User: The target is the phage portal protein from Eubacteriales.

Target sequence: MNLQAFMVQNQRATETVKRIISDRFKNEKGEIEAFELRGITTKEEMKIRKSCMVEVAIKKGVKVKQLDQEAFMLKMATACVVYPDLKSEELQNYFGVRGEEDTLLELLSAPGEYQELLSAMQELNGYSKDMNQLKEEAKN

Starting binder: SKKRTLRKFVDLFGRYSLGQYDKEVEELQELVDGDDYKKALEKLKEVEKKVEKAPNKKMAAKLLEMIEWMKYLAKILIKEQEEAQ

The predicted pose of the binder on its target:
């Protein structure tokens, strides 16, 4: 039994990966400025999901909990972004909003930008590796 | 097994879709767990139509790829059931 093999840290949650989300963000040299993204831990995902559950009445006297999908996606994306710093007062003041989520939505206001971030987030969290593994299993 | 692989694809689809198709995923999980691959295939075709209309085209393309693999596995499992009867 080799428990030592399991004594590793989740580097995806602590290290960042650069991703170009939009060509609108350029530095002084005209070069495209990339976002820096990190992976989301299982514990973080569970907390975010729980925070996005709302009660919805489906008929008189009957309520169920449903996931607020838009809020969940936004909170997941917001947690994933390390750079630009969505907590920055400078950035929030520029957009005239408070909070990381509203700042992200103002920042990614052009069509398709927010969707590009969502896709990059899922790629970073291991989608491509999981997909390739399942494809190989399916072929056998 | 093909059933196990199909179930893993359904689970991956649910995770990648970020809750957008949670009802459909739950139904697919139940159908696959209950070996009802004909109904699972029909449900996959319904989900495919919804995903084709989704606004996030990059996510939709990857979800559609997963659906194609799930349909492929479901068809194999249907044939295996018919041969066993």
């Amino acid at each position: 039994m080799n428990l030592q093999a399991f004594m590793v840290q989740n580097q995806r949650a602590t290290e960042t990966v650069k991703r170009i989300i939009s060509d609108r963000f350029k530095n002084e040299k005209g070069e495209i400025e990339a976002f820096e993204l990190r992976g989301i831990t299982t514990k973080e995902e569970m907390k975010i999901r729980k925070s996005c559950m709302v009660e919805v009445a489906i008929k008189k006297g009957v309520k169920v909990k449903q996931l607020d999908q838009e809020a969940f996606m936004l909170k997941m994306a917001t947690a994933c972004v390390v750079y630009p710093d969505l907590k920055s007062e400078e950035l929030q003041n520029y957009f005239g909003v408070r909070g990381e989520e509203d700042t992200l939505l103002e920042l990614l206001s052009a069509p398709g930008e927010y969707q590009e971030l969502l896709s990059a987030m899922q790629e970073l969290n291991g989608y491509s590796k999981d997909m390739n593994q399942l494809k190989e299993e399916a072929k056998n | 097994s093909k059933k196990r692989t199909l179930r893993k694809f359904v689970d991956l689809f649910g995770r990648y879709s970020l809750g957008q198709y949670d009802k459909e995923v739950e139904e697919l999980q139940e159908l696959v767990d209950g070996d009802d691959y004909k109904k699972a295939l029909e449900k996959l075709k319904e989900v495919e139509k919804k995903v084709e209309k989704a606004p996030n085209k990059k996510m939709a393309a990857k979800l559609l790829e997963m659906i194609e693999w799930m349909k492929y596995l479901a068809k194999i499992l249907i044939k295996e059931q018919e041969e066993a009867q």

Advisor: All structures and binding outcomes discussed here are computed, not measured.

User: In the binder, Lys2 hydrogen-bonds to the backbone of target Ala138, and Phe9 rests on target Met131 and Leu134. What do Lys2→Glu and Phe9→Tyr do?

Advisor: Predicted binding is greatly reduced, and no reliable complex emerges. The charge reversal or a hydroxyl on a nonpolar patch could be responsible.

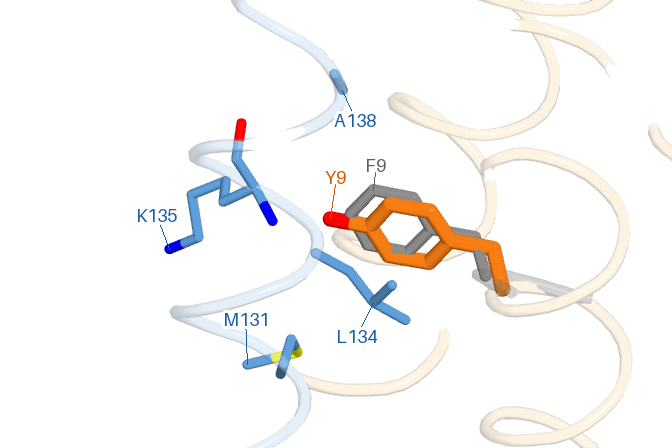
Binder Phe9→Tyr, old side chain gray and new orange, with target Met131 and Leu134 in blue. Here and below, any dashes link polar atoms that lie close in one sampled model; only those that persist from model to model count as bonds in the text.

User: And Glu65→Trp? The glutamate touches target Met131 and forms a salt bridge with target Lys135.

Advisor: This mutant ranks worse. Tryptophan reaches both residues, but its packing apparently cannot make up for the salt bridge.

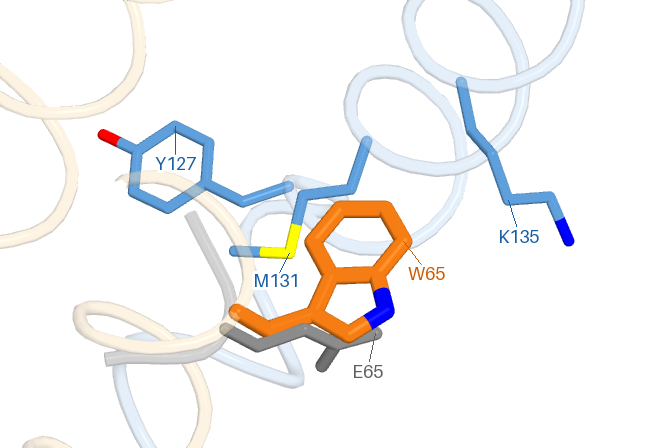
Glu65→Trp beside target Met131 and Lys135.

User: What about Lys8→Phe with Met59→Leu? Lys8 contacts target Leu134 and Glu137, while Met59 meets target Leu118.

Advisor: The pair is predicted to be strongly deleterious. No dependable pose results; losing the salt bridge to target Glu137 is one possible cause.

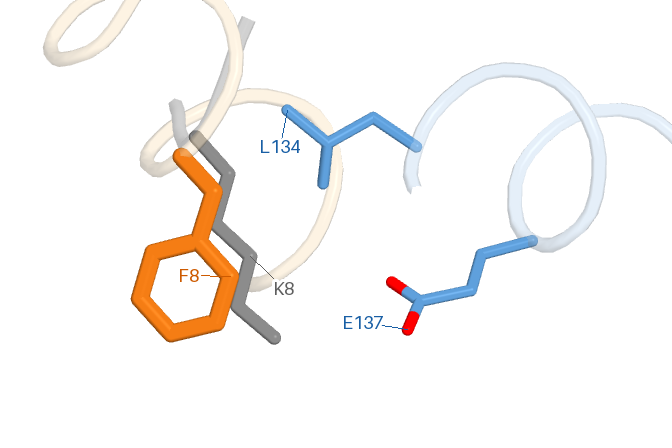
Lys8→Phe near target Leu134 and Glu137.

User: Thr5 lies against target Glu137 and Ala138, and Trp69 against target Lys135, Ala138 and Lys139. How do Thr5→Val and Trp69→Phe fare?

Advisor: They are predicted to weaken binding. Valine adds target Leu134, but the smaller ring misses target Lys139, and binder Lys2 and Leu73 lose target Ala138, perhaps loosening this end.

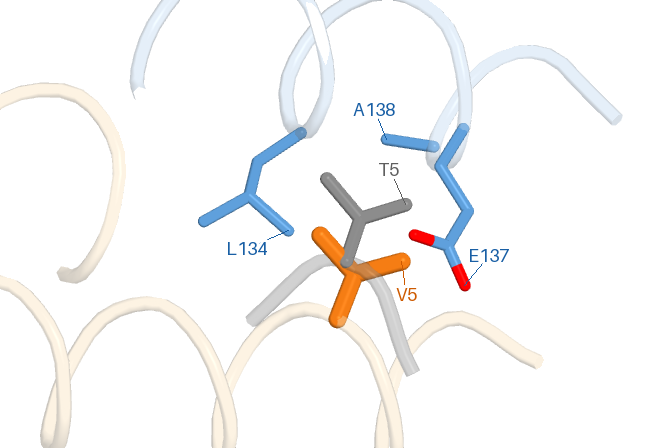
Thr5→Val with target Leu134, Glu137 and Ala138.

User: And Phe9→His with Leu12→Phe? Both original residues touch target Met131 and Leu134, and Leu12 also meets target Asp130.

Advisor: The mutant ranks far worse, with no convincing pose. Added polarity or bulk may disrupt this hydrophobic patch.

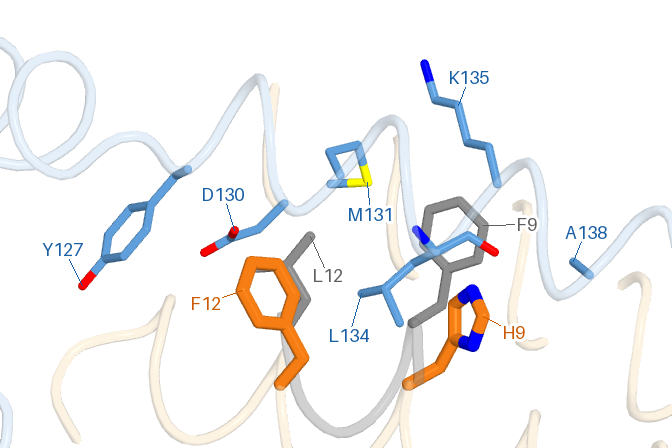
Phe9→His and Leu12→Phe facing target Asp130, Met131 and Leu134.

User: Asp22 forms a salt bridge with target Arg49. What does Asp22→Leu do?

Advisor: Predicted binding is essentially unchanged. Leucine only grazes target Leu67, while binder Lys62 gains a hydrogen bond to target Gln122. The bridge seems dispensable here, but the replacement is not kept.

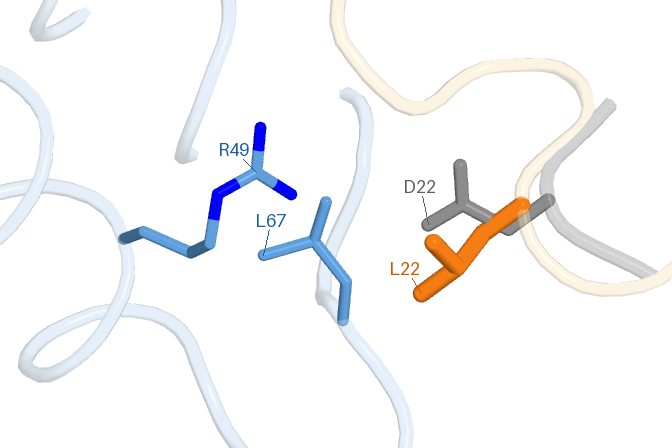
Asp22→Leu near target Arg49 and Leu67.

User: What if Thr5→Val, by target Glu137 and Ala138, comes with Asp35→Glu, at a loop position without steady target contact?

Advisor: The combination is predicted to be neutral and is set aside. Valine keeps both contacts and Glu35 makes no lasting ones, suggesting that Trp69→Phe drove the earlier loss.

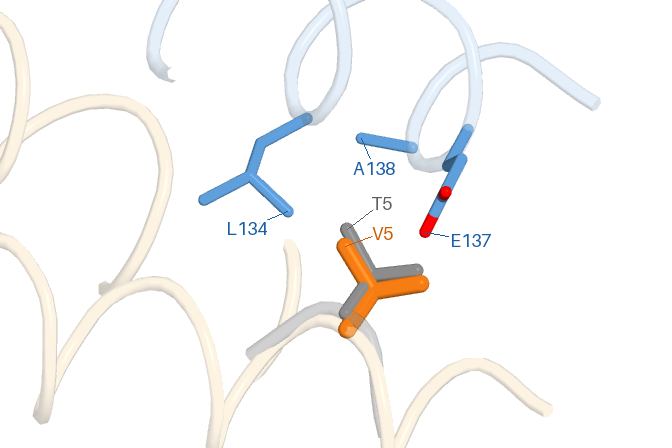
Thr5→Val against target Glu137 and Ala138.

User: And Gln20→Asn with Lys58→Arg? Gln20 brushes target Gln69 and Met73; Lys58 pairs with target Glu116 and touches target Ser119.

Advisor: Predicted binding is reduced. Asn20 rests on target Met73 and arginine retains the salt bridge, so the contacts offer no clear explanation.

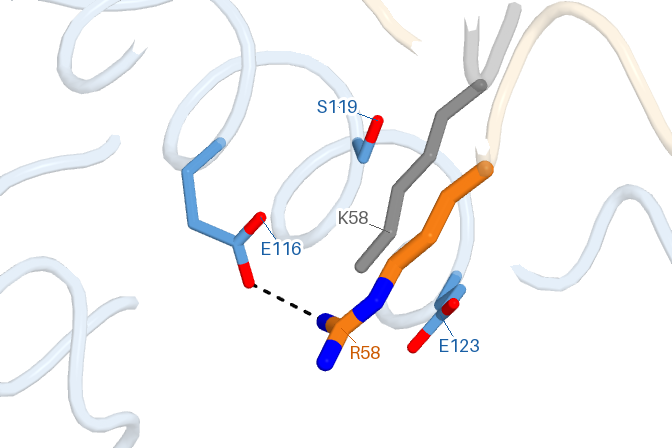
Lys58→Arg beside target Glu116 and Ser119.

User: How about Trp69→Glu, where the ring covers target Lys135, Ala138 and Lys139?

Advisor: It is predicted to destabilize the complex. Of those partners only Lys135 remains, so lost packing is the likely cost.

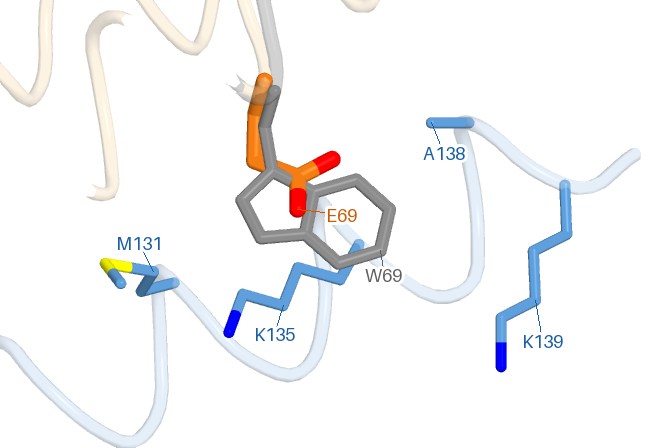
Trp69→Glu with target Lys135, Ala138 and Lys139.

User: Suppose Trp69→Glu comes with Leu18→Tyr, whose loop leucine sits on target Phe72, Met73, Met121 and Gln122?

Advisor: This mutant ranks better and becomes the best design so far, carrying both replacements forward. Tyr18 contacts target Phe72, Met73, Met121 and now Met76, while Glu69 again touches only target Lys135. Since Trp69→Glu alone ranks worse, tyrosine probably supplies the gain by filling this hydrophobic surface more fully.

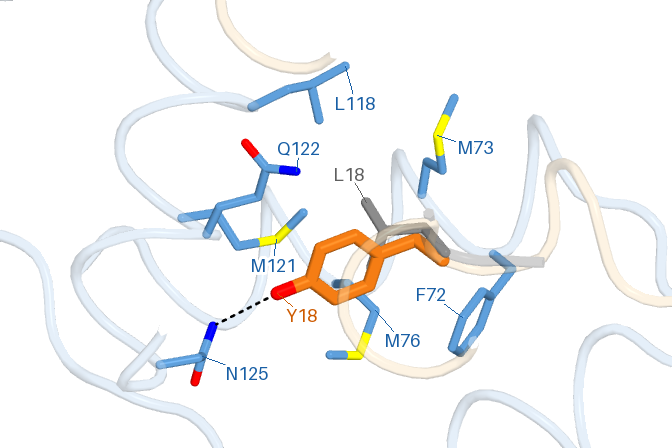
Leu18→Tyr among target Phe72, Met73, Met76 and Met121.

User: From there, what about Arg15→Lys and Glu65→Asp? Arg15 pairs with target Asp130; Glu65 engages target Tyr127, Met131 and Lys135.

Advisor: Predicted binding is improved, and both join the best design so far. Lys15 preserves its salt bridge, whereas Asp65 loses the one to target Lys135 and only skims the other two residues. Binder Thr5 and Gln20 gain contacts, but the cause is unclear.

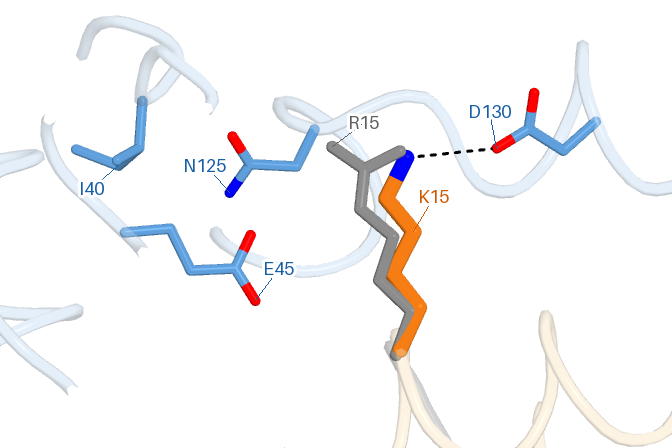
Arg15→Lys near target Glu45 and Asp130.

User: And Leu12→Phe with Gly19→Ile? Leu12 meets target Asp130 and Leu134; Gly19 lightly touches target Leu67, Gln69 and Phe72.

Advisor: They are predicted to weaken binding severely, leaving no trustworthy pose. Either larger residue might crowd the interface, or the loop may need glycine's flexibility.

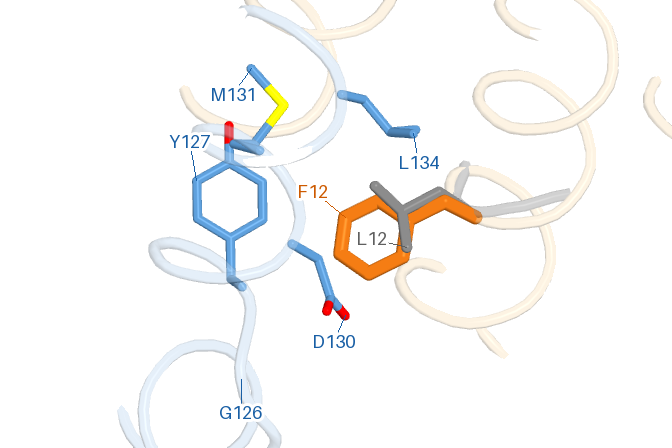
Leu12→Phe overlaid on the earlier design's pose, with target Asp130 and Leu134.

User: Lys62 hydrogen-bonds to target Ser119 and lies along target Gln122 and Tyr127. What does Lys62→Phe do?

Advisor: It ranks far worse. The ring keeps the packing, and the backbone hydrogen bond to target Tyr127 survives, but the bond to target Ser119 disappears. This site probably prefers a polar tip.

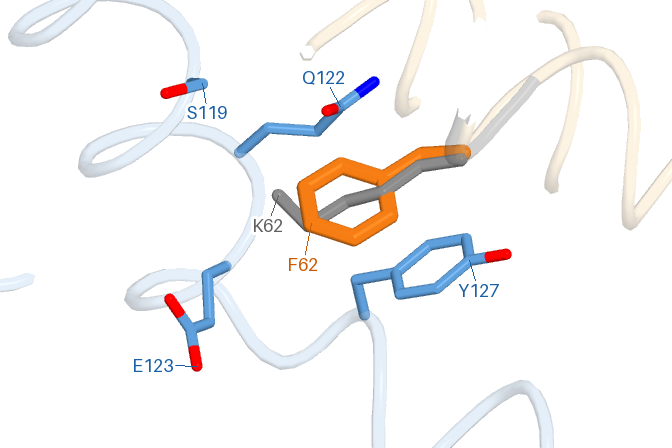
Lys62→Phe beside target Ser119, Gln122 and Tyr127.

User: How do Asp22→Phe and Lys58→Asn fare? The originals form salt bridges with target Arg49 and Glu116, respectively.

Advisor: Predicted binding is sharply reduced. Both bridges give way to glancing contacts. Given the neutral Asp22→Leu, losing Lys58 may matter more, although phenylalanine could contribute.

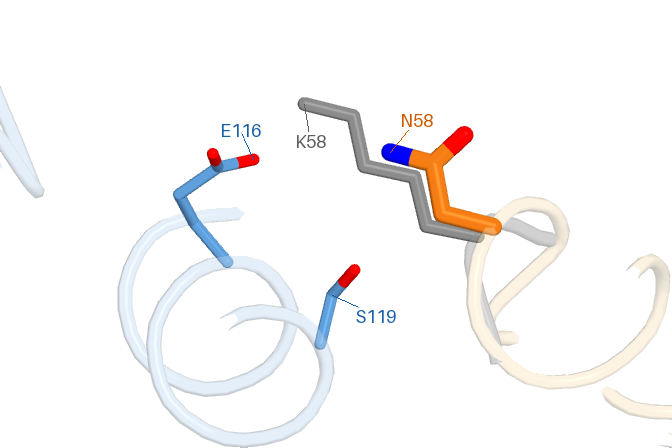
Lys58→Asn near target Glu116 and Ser119.

User: Met66 rests against target Tyr127 and Met131. What about Met66→Val?

Advisor: The replacement is predicted to be beneficial and enters the best design so far. Valine holds both contacts, and binder Leu12 now reaches target Tyr127. A compact side chain may let its neighbors settle closer.

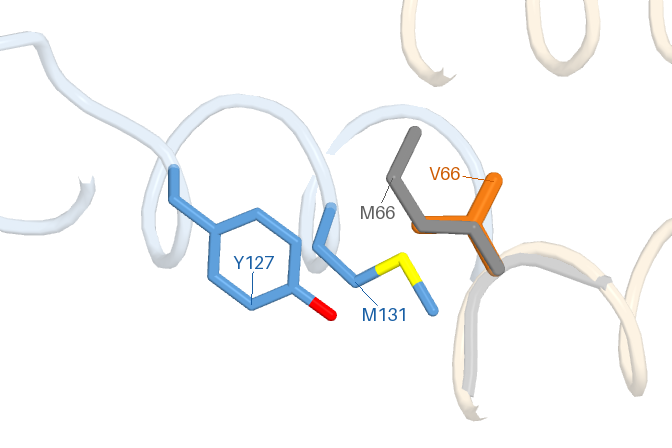
Met66→Val against target Tyr127 and Met131.

User: And Asn56→His with Lys62→Asn? Asn56 hydrogen-bonds to the backbone of target Gln115; Lys62 now contacts target Ser119, Gln122, Glu123 and Tyr127.

Advisor: The mutant ranks about the same, and neither replacement is kept. His56 bonds to target Glu70 and touches target Met73, Tyr114 and Leu118, while Asn62 bonds to target Gln122. These gains may offset the lost interactions, including the salt bridge to target Glu123.

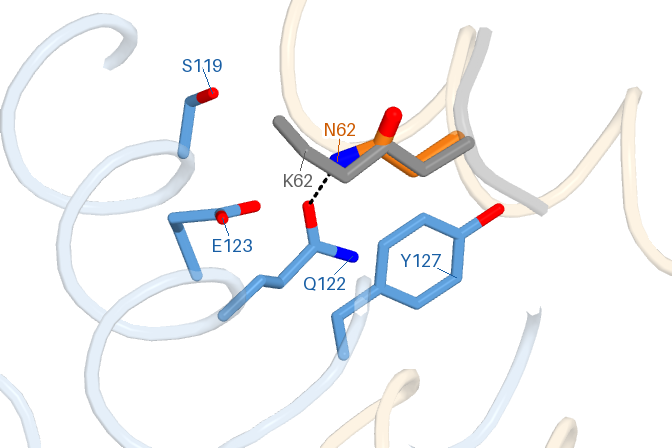
Lys62→Asn with target Ser119, Gln122, Glu123 and Tyr127.

User: What if Asn56→His, by target Gln115, accompanies Phe9→Glu? Phe9 covers target Met131, Leu134 and Lys135.

Advisor: This is predicted to destabilize the complex greatly, and no reliable arrangement is found. A charge on that hydrophobic patch is the likelier cause, as His56 is tolerated in the previous pairing.

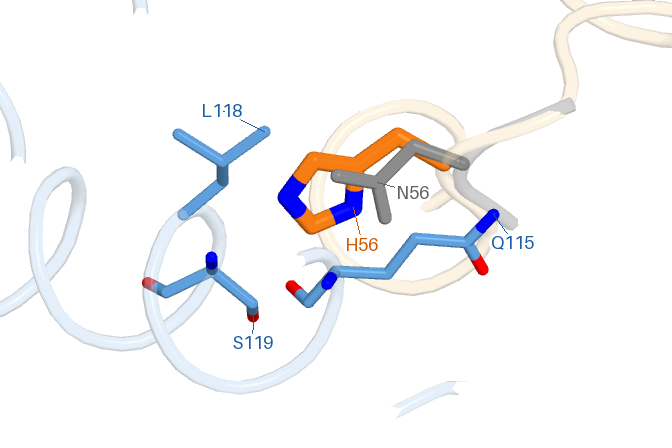
Asn56→His overlaid on the earlier design's pose, with target Gln115 and Leu118.

User: How about Asp22→Gly and Met59→Ile? Asp22 pairs with target Arg49, and Met59 touches target Leu118 and Gln122.

Advisor: Together they rank far worse. Glycine has no steady contact, isoleucine keeps both partners, and binder Asn56 loses its bond to target Gln115. Glycine might loosen its helix, or branched isoleucine might shift the packing.

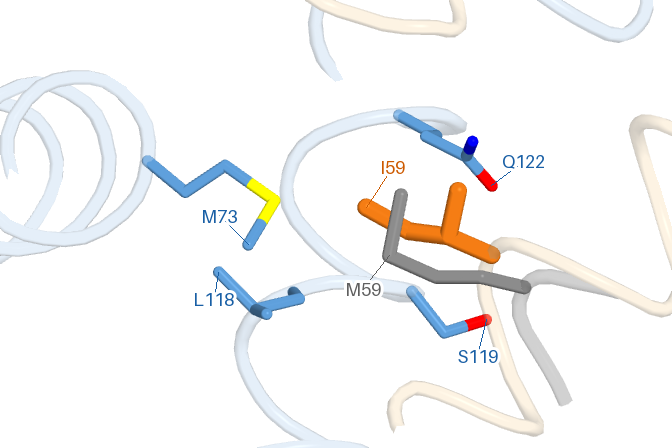
Met59→Ile beside target Leu118 and Gln122.

User: And Tyr16→Asn with Asp65→Leu? Tyr16 packs and hydrogen-bonds with target Gln122, Asn125, Gly126, Tyr127 and Asp130; Asp65 grazes target Tyr127 and Met131.

Advisor: The pair is predicted to be highly deleterious, with no credible pose. Asparagine probably cannot span tyrosine's network, though neither replacement is tested alone.

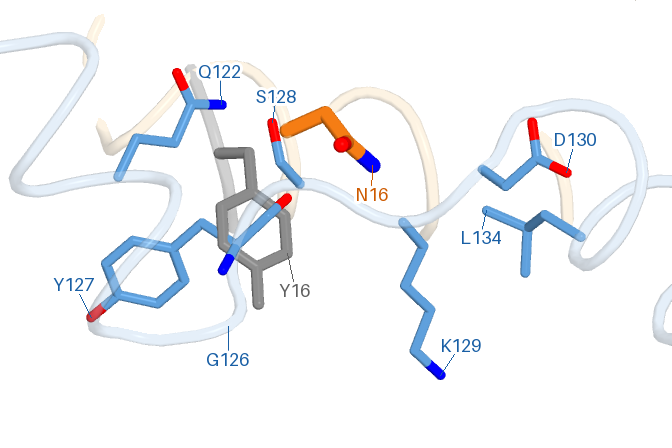
Tyr16→Asn among target Gln122, Gly126, Tyr127 and Asp130.

User: Which design is best overall?

Advisor: The one carrying Arg15→Lys, Leu18→Tyr, Glu65→Asp, Met66→Val and Trp69→Glu. It ranks far better than the start, with a confidently predicted interface.

Final binder: SKKRTLRKFVDLFGKYSYGQYDKEVEELQELVDGDDYKKALEKLKEVEKKVEKAPNKKMAAKLLDVIEEMKYLAKILIKEQEEAQ

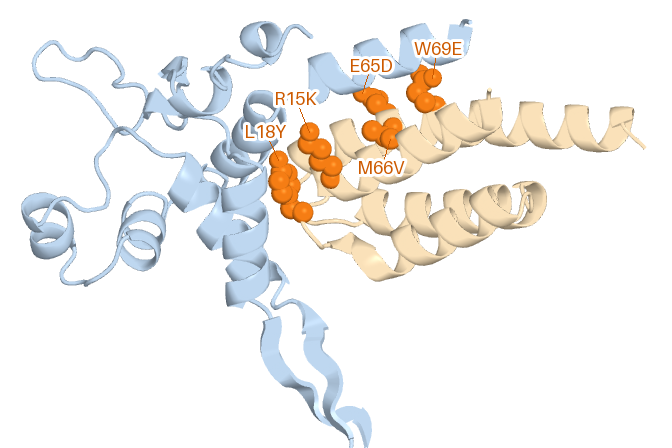
The final complex, with the target pale blue, the binder pale orange and side chains that differ from the start as orange spheres.

User: What does this target want from a binder?

Advisor: The predictions favor two tyrosine anchors: binder Tyr18 on target Phe72, Met73, Met76 and Met121, and binder Tyr16 hydrogen-bonding around target Gly126. They also favor nonpolar Phe9, Leu12 and compact Val66 over target Tyr127, Met131 and Leu134, with binder Met59 on target Leu118.

Around this core, the favored design pairs binder Lys8, Lys15, Lys58 and Lys62 with target Glu137, Asp130, Glu116 and Glu123, respectively. The salt bridge from binder Asp22 appears less important.

The predictions disfavor phenylalanine at binder position 62, tryptophan at 65 and, on its own, glutamate at 69. Less certainly, because the replacements come in pairs, they argue against added polarity at 9, extra bulk at 12 or 19, and giving up Lys8, Tyr16, Lys58 or Met59.